Researcher: The target is S-adenosylmethionine decarboxylase proenzyme from Marininema: MEEYSTFGRHVAMDAWGVDFGLLNDATTLEKHMKDAAEKSGATVLSSQAKVFDPQGATVLVLLSESHISIHTYPEKGFAALDCYTCGYDVDPMVAIQYMLTVLKPTQAFEKVMRRGDGPIEVVKPVSPVKKRLVHQ

The starting minibinder is: GEEELAERRRRQMRELAEEVLEASRRLAREAPGLGPGEKERRRLSIAQGFDSLVAYSPDVEPFRDPFEEVIRRI

A model of the two together, with the target as the first chain:
């Protein structure tokens, strides 16, 4: 019997103080987003990236376990990320932590939600994403 | 100005939604070989991918019906 669970974890993260060049490089972001998903143990089904005029990008990666996305505003040094994965085997925080090592924001804020097992529960991270001051 | 740039971004988000929809149609065409659990995970992935787009650009809400149709075919 293959178990199918409705349980899922959803991480949203806002990252500030990120390098303009990185946030404006959709190809590099797409590669990193796929790598982040694979690091978490997720299976990548597809990815799409859109380059915005005059700057900025969105990357959406569909996973067997759900998705990971990033929306960037290079002119503000800002990126909004979210990663939702269903089941117990893939922790979306692993993918988000990978992206933090890539983006190196000076400030990051996150919310973690547990879903599909009773009421939606907003939780604090057990291993909190470290806020780092990035000297440029 | 600022409203013009926001409207361009909304238009480009609609273009992205079309690309994601096409990818989702491909994933649905590949689904017949999957077991029931994997089919359900694929339905969820497509639905949540669309919801992520809506969260950042409500202007793509009209794509809901086409995405739901793709999901129903899985």
């Amino acid at each position: 019997m293959e178990e199918y669970s409705t349980f899922g974890r959803h991480v949203a993260m806002d990252a500030w103080g990120v390098d303009f060049g990185l946030l404006n490089d959709a190809t590099t972001l797409e590669k990193h987003m796929k790598d982040a998903a694979e690091k978490s143990g997720a299976t990548v089904l597809s990815s799409q990236a859109k380059v915005f005029d005059p700057q900025g990008a969105t990357v959406l990666v569909l996973l067997s376990e759900s998705h990971i996305s990033i929306h960037t505003y290079p002119e503000k040094g800002f990126a909004a990320l979210d990663c939702y994965t269903c089941g117990y085997d893939v922790d979306p925080m692993v993918a988000i932590q990978y992206m933090l090592t890539v983006l190196k924001p000076t400030q990051a804020f996150e919310k973690v939600m547990r879903r599909g097992d009773g009421p939606i529960e907003v939780v604090k991270p057990v291993s909190p994403v470290k806020k780092r001051l990035v000297h440029q | 100005g600022e409203e013009e740039l926001a409207e361009r971004r909304r238009r480009q988000m609609r273009e992205l939604a079309e690309e994601v929809l096409e990818a989702s149609r491909r994933l649905a065409r590949e689904a017949p070989g999957l077991g029931p659990g994997e089919k359900e995970r694929r339905r969820l992935s497509i639905a949540q991918g669309f919801d992520s787009l809506v969260a950042y650009s409500p202007d793509v809400e009209p794509f809901r019906d086409p995405f739901e149709e793709v999901i129903r075919r899985i």

Where does it sit?

Modeller: Across the target's strands and neighbouring loops. The binder's first helix lies along target L45, Q48, K50, F52 and L60, while its second reaches target Y4, S66, H67, H71 and Y84. All structures and binding effects here come from computation, not measurement.

Researcher: The first trial is R9K/L53M. Binder R9 rests against target F52, and binder L53 against target L60. What is the expected effect?

Modeller: It is expected to diminish binding. Both replacements keep those partners, but binder S52 loses its packing with target H67. Subtle changes of shape may matter, though neither mutation can be singled out.

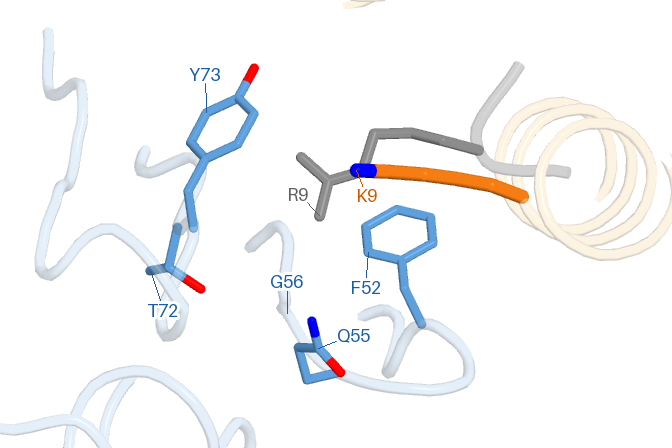
R9K near target F52, T72 and Y73, with the old side chain gray, the new one orange and target residues blue. Each close-up shows one of several predicted models, with close polar atoms joined by dashes; the description keeps to bonds found in a majority of the models.

Researcher: Binder E19 forms a salt bridge with target K50. True or false: E19R costs binding.

Modeller: True, the predicted loss is large. The arginine hydrogen-bonds to the backbone of target A49, but the bridge is gone. Placing a positive charge beside the lysine probably outweighs that new bond.

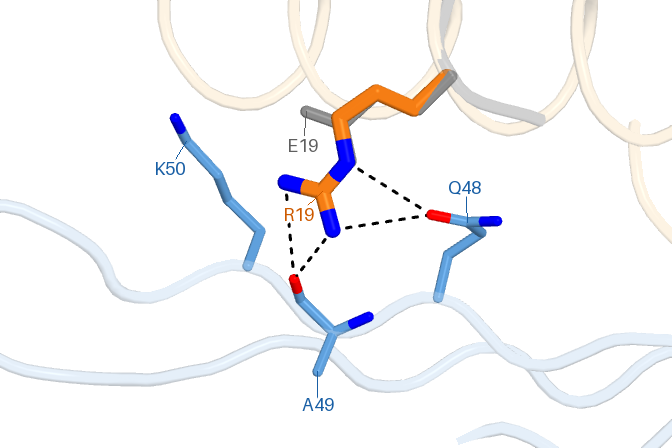
E19R beside target Q48, A49 and K50.

Researcher: Binder E15 also pairs with target K50. What happens with E15H?

Modeller: Binding probably deteriorates sharply. Histidine still hydrogen-bonds to K50, but a neutral partner seems a poor substitute for a carboxylate. Binder Q12 also loses its bond to the target V51 backbone, and binder Y56 its contact with target A80.

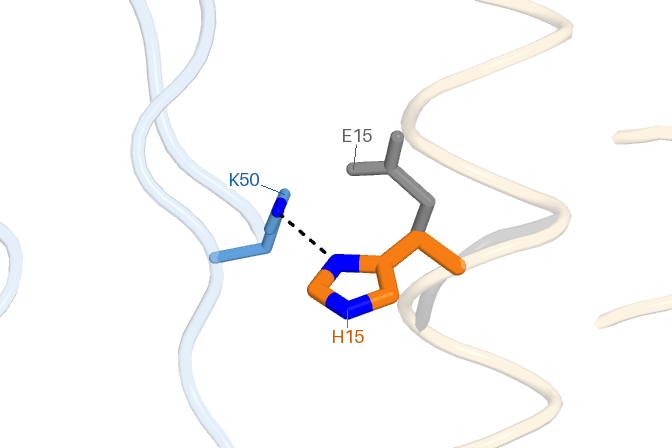
E15H beside target K50.

Researcher: Binder Y56 lies against target H71 and A80. Does Y56G strengthen, weaken or preserve binding?

Modeller: It weakens it greatly, by this estimate. Glycine only grazes H71, and binder S52 stops packing against target H67. Removing the ring likely leaves a gap, and glycine may also loosen the helix.

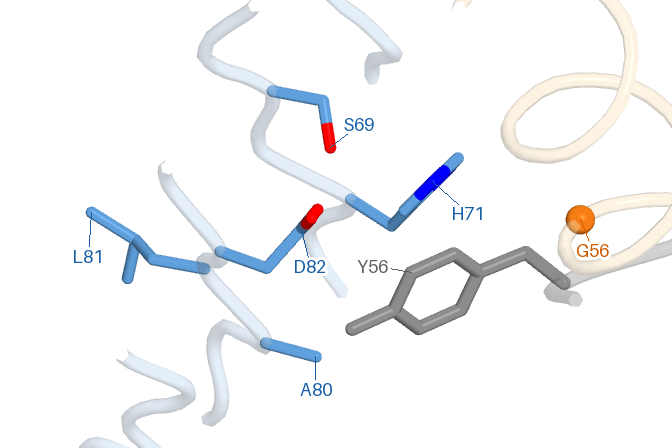
Y56G near target H71, A80 and D82.

Researcher: E40I/Y56S changes that tyrosine along with binder E40, which touches target Y4. Is it predicted to improve on the current lead?

Modeller: No, it is a step backward. Isoleucine keeps the Y4 contact, and serine touches and hydrogen-bonds to target H71. Binder R42 gains target L45, but the contacts with target A80 and H67 packing are lost. Serine may be too small, though the isoleucine could contribute.

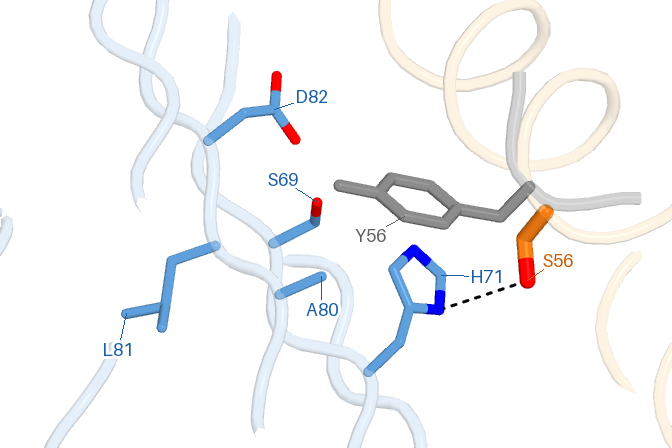
Y56S near target S69, H71 and A80.

Researcher: In R9H/A23Y, binder R9 starts against target F52, while binder A23 just brushes target S46 and Q48. Is the change favourable?

Modeller: No, it is predicted to be strongly unfavourable. Histidine keeps F52 and tyrosine presses on both of alanine's neighbours, while binder Y56 loses target A80. The bulky tyrosine might shift the binder, or the arginine might be missed.

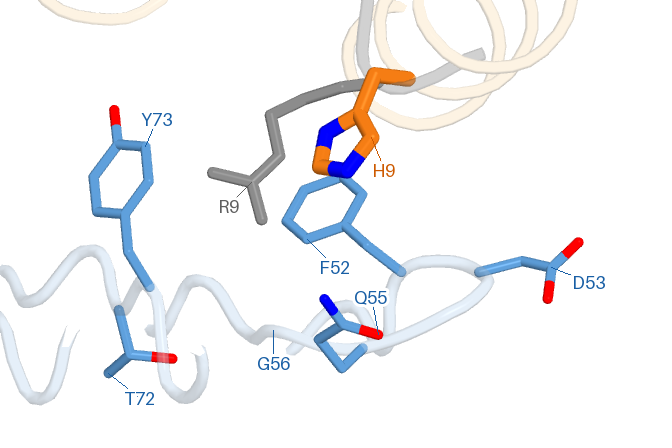
R9H near target F52, T72 and Y73.

Researcher: What should I expect from A23N alone, at that lightly touching alanine?

Modeller: Essentially no effect on predicted binding, so the current lead stays. Asparagine hydrogen-bonds to target S46 and lies against target Q48. The bond may only repay the cost of taking these polar groups out of water.

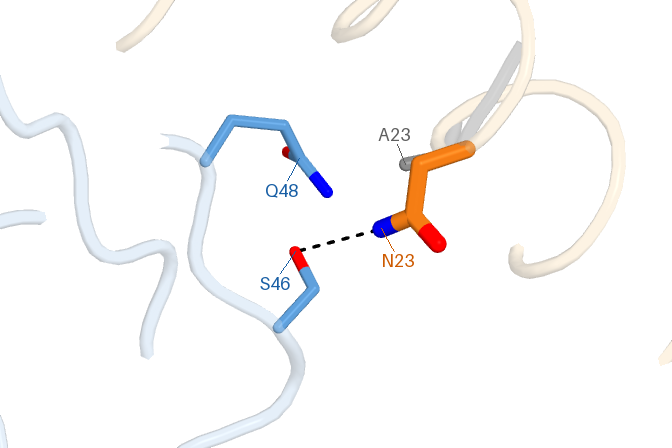
A23N beside target S46 and Q48.

Researcher: Next is R41K/Y56H. Binder R41 has only glancing contact with target S64 and C86, and binder Y56 sits on target H71 and A80. True or false: the pair costs binding.

Modeller: False, it gains predicted binding and becomes the current lead. Lysine settles against C86. Histidine hydrogen-bonds to H71 and packs with both it and target Y73. A compact polar ring plausibly suits these aromatic neighbours, but either mutation could supply the gain.

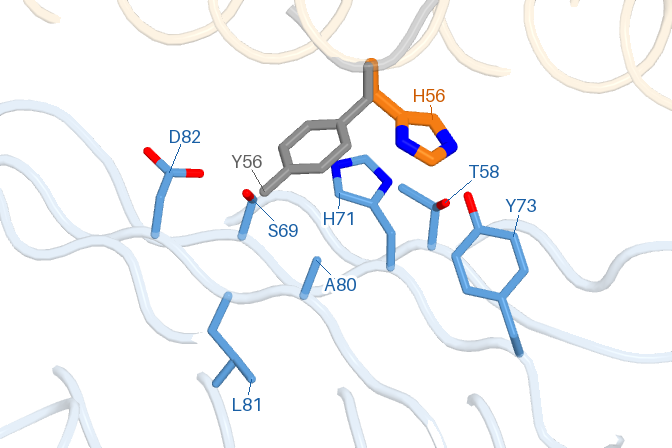
Y56H near target H71, Y73 and A80.

Researcher: Binder S45 touches target S66 and hydrogen-bonds to the backbone of target L63 and S66. What happens when the current lead carries S45A?

Modeller: Binding probably stays level, and the mutation is not kept. Alanine gives up those bonds and only skims the area, while binder R9 picks up target Y73 and the T72 backbone. The hydroxyl seems dispensable, or its loss is offset.

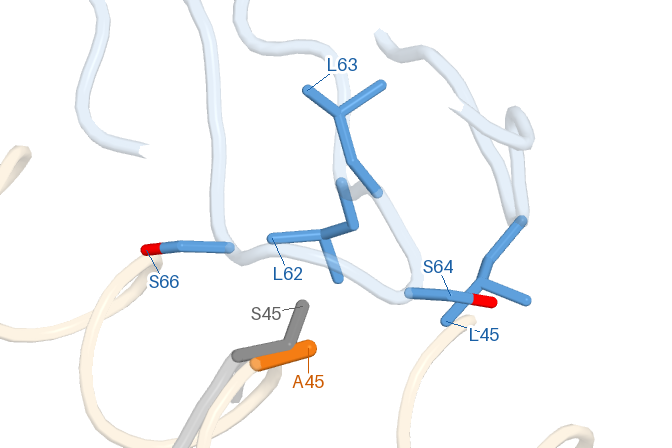
S45A near target L62, L63 and S66.

Researcher: What is your estimate for E40A/H56E? Binder E40 meets target Y4, and binder H56 meets target H71 and Y73.

Modeller: It weakens binding, by this estimate. Alanine still touches Y4. Glutamate lies against H71 and hydrogen-bonds to Y73, which binder R9 also reaches. As with glycine and serine, losing the ring at 56 may hurt, although the alanine's share is unknown.

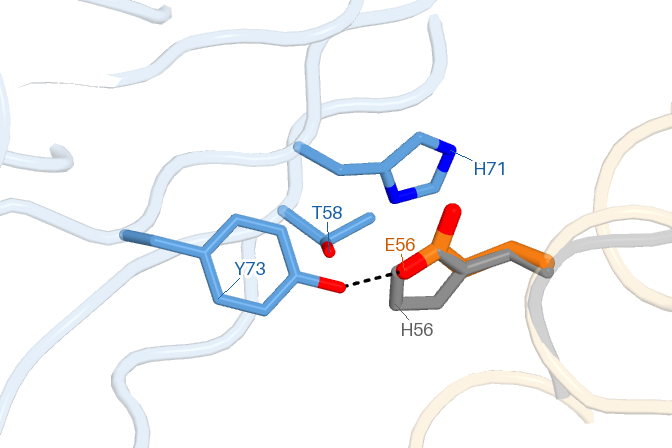
H56E near target T58, H71 and Y73.

Researcher: Binder L16 nestles among target Q48, K50 and T58, and binder E19 bridges to K50. Is L16D/E19D predicted to beat the current lead?

Modeller: No, it is a long step backward. The variant has no reliable modelled placement, so its contacts are unknown. Aspartate at 16 would put charge where a nonpolar group sat, and at 19 it may be too short for the bridge.

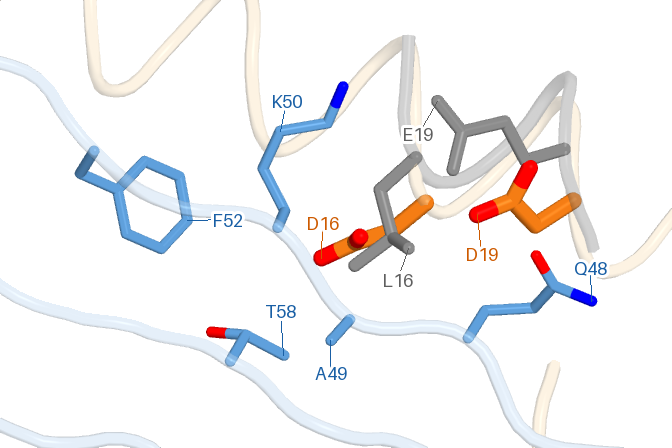
L16D/E19D laid onto the earlier design's pose, near target Q48, K50 and T58.

Researcher: Binder L27 leans on target L45, and binder E40 on target Y4. Is L27G/E40D favourable?

Modeller: No, it is predicted to be very unfavourable, and where this variant sits is uncertain. Glycine would remove a leucine-to-leucine contact, and both replacements are poorer helix formers, so packing and folding could each suffer.

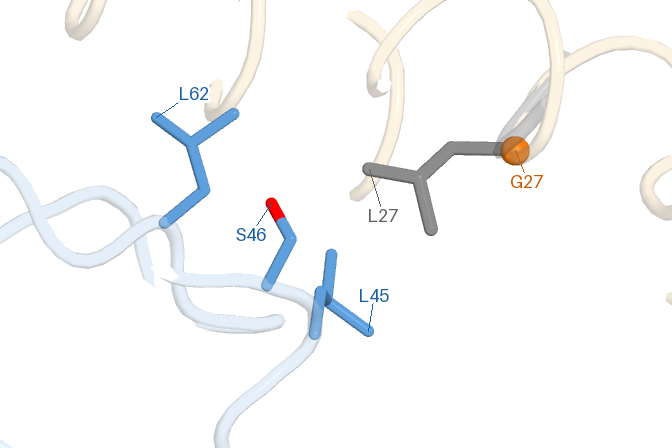
L27G near target L45, S46 and L62.

Researcher: P36N/S45N changes binder P36, which has no consistent target partner, and binder S45, bonded to the target's L63 and S66 backbone. What is the expected effect?

Modeller: Binding is expected to diminish greatly. Position 36 stays out of contact. Asparagine 45 bonds to the backbone of target L63 and S64 and touches target E65 and S66, while binder L5 and R9 gain target P54 and Y73, respectively. The contacts don't explain the loss, but crowding at 45 or losing the proline's rigidity might.

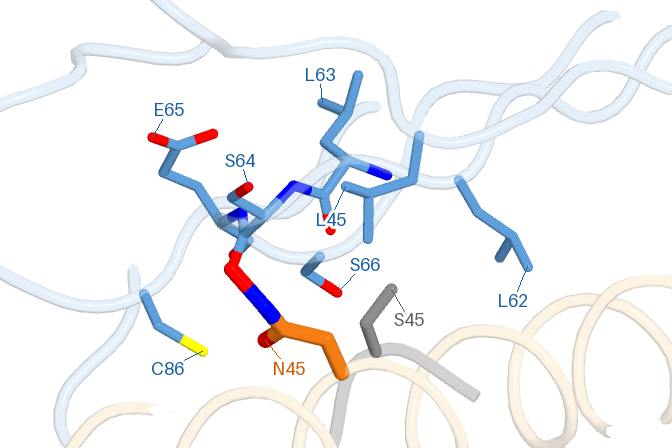
S45N near target L63, S64, E65 and S66.

Researcher: Binder R42 only grazes target L45. True or false: R42E costs binding.

Modeller: True, predicted binding falls. Glutamate grazes the same leucine, and binder R9 gains target T72 and Y73. Nothing in those contacts accounts for the drop, so the charge reversal may act at longer range or within the binder.

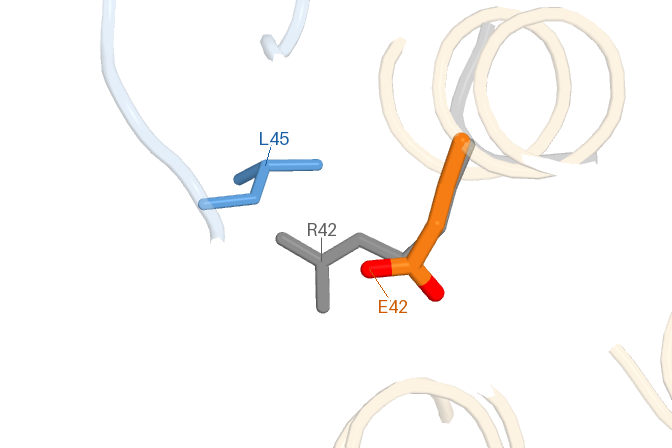
R42E beside target L45.

Researcher: What happens with R26H/L27D? Binder R26 makes no lasting target contact, and binder L27 rests on target L45.

Modeller: Binding probably deteriorates badly. Histidine also lacks a partner, and aspartate leaves L45, just brushing target S46 and L62. Binder R9 and R42 gain contacts, but binder L16 loses target Q48 and binder S52 its packing on target H67. A charge likely suits this hydrophobic patch poorly, though both trials replacing L27 include a second mutation.

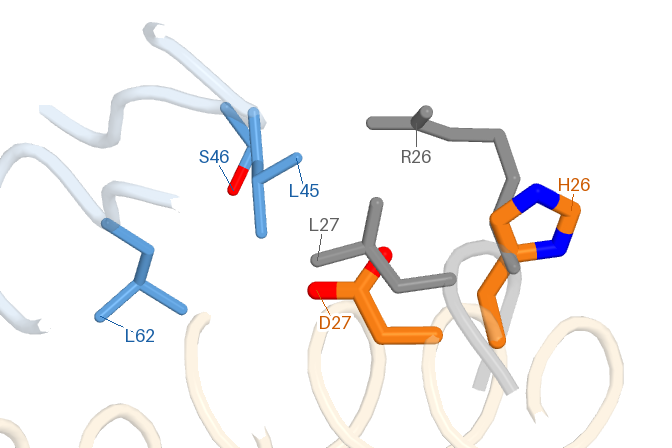
R26H/L27D near target L45, S46 and L62.

Researcher: Back at binder L16, among target Q48, K50 and T58, does L16F strengthen, weaken or preserve binding?

Modeller: It strengthens it greatly, by this estimate, and becomes the current lead. Phenylalanine keeps those neighbours and adds target A49 and L60, probably covering strand surface that leucine leaves unfilled. Binder L5 gains target P54, and binder R9 gains target T72 and Y73. The improvement comes despite lost hydrogen bonds from binder Q12 to target V51 and from binder H56 to target H71.

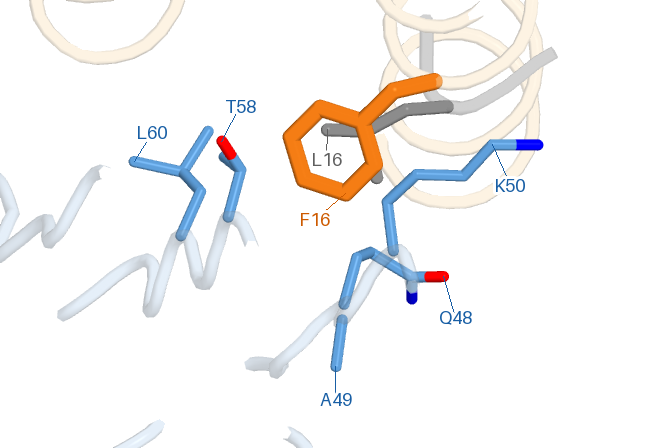
L16F among target Q48, A49, K50, T58 and L60.

Researcher: Binder Q12 touches target F52 and D53 and bonds to the D53 backbone, while binder K41 now lies against target Y4 and S64. Is Q12S/K41H a predicted improvement?

Modeller: No, it is a large step backward. Serine keeps only F52 and histidine only Y4, and binder S52 loses a hydrogen bond to target H67. Both replacements may lack the necessary reach, and their effects can't be separated.

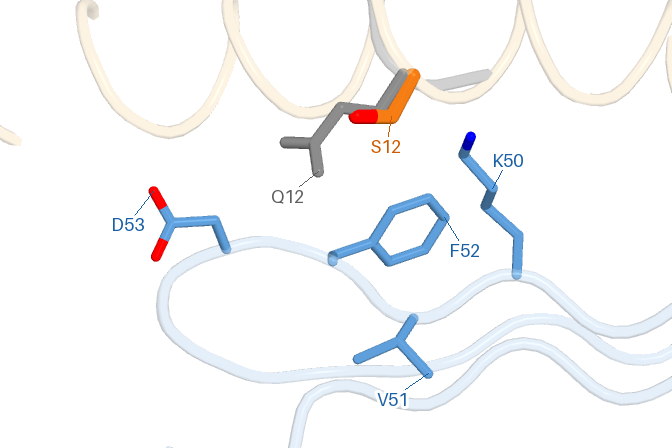
Q12S near target V51, F52 and D53.

Researcher: Which design comes out best overall?

Modeller: The one carrying L16F/R41K/Y56H, with a confidently modelled interface and far better predicted binding than the start: GEEELAERRRRQMREFAEEVLEASRRLAREAPGLGPGEKEKRRLSIAQGFDSLVAHSPDVEPFRDPFEEVIRRI

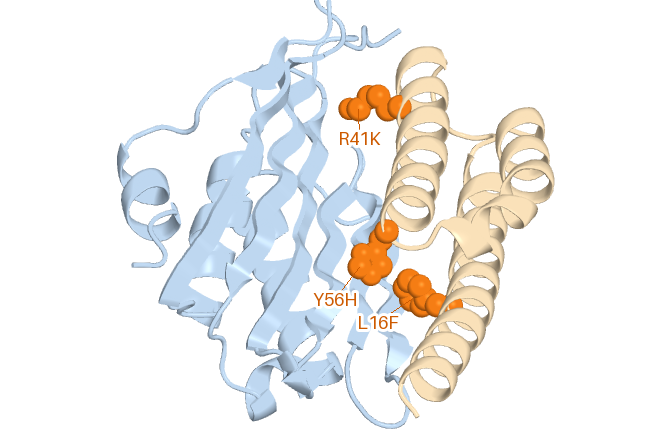
The final complex, with the target pale blue, the binder pale orange and the side chains that differ from the start as orange spheres.

Researcher: What does this target want from a binder?

Modeller: On the first helix, the predictions favour a large aromatic side chain at binder 16, reaching target A49 and L60, and glutamates at 15 and 19 to pair with target K50. Those preferences rest on single mutations. Paired trials also suggest keeping binder R9 and Q12 by target F52, and a hydrophobic residue at 27 against target L45.

On the second helix, they favour a ring at binder 56 beside target H71, with histidine there and lysine at 41 doing best as a pair. Binder 45 accepts serine or alanine, much as 23 on the first helix accepts alanine or asparagine, whereas variants with larger residues at either position fare poorly.

The predictions argue against a positive charge facing target K50, an acid at binder 42, and shrinking or charging the hydrophobic contacts. An added hydrogen bond is no guarantee of a gain, and the clearest modelled improvement comes from fuller packing against the target's strands.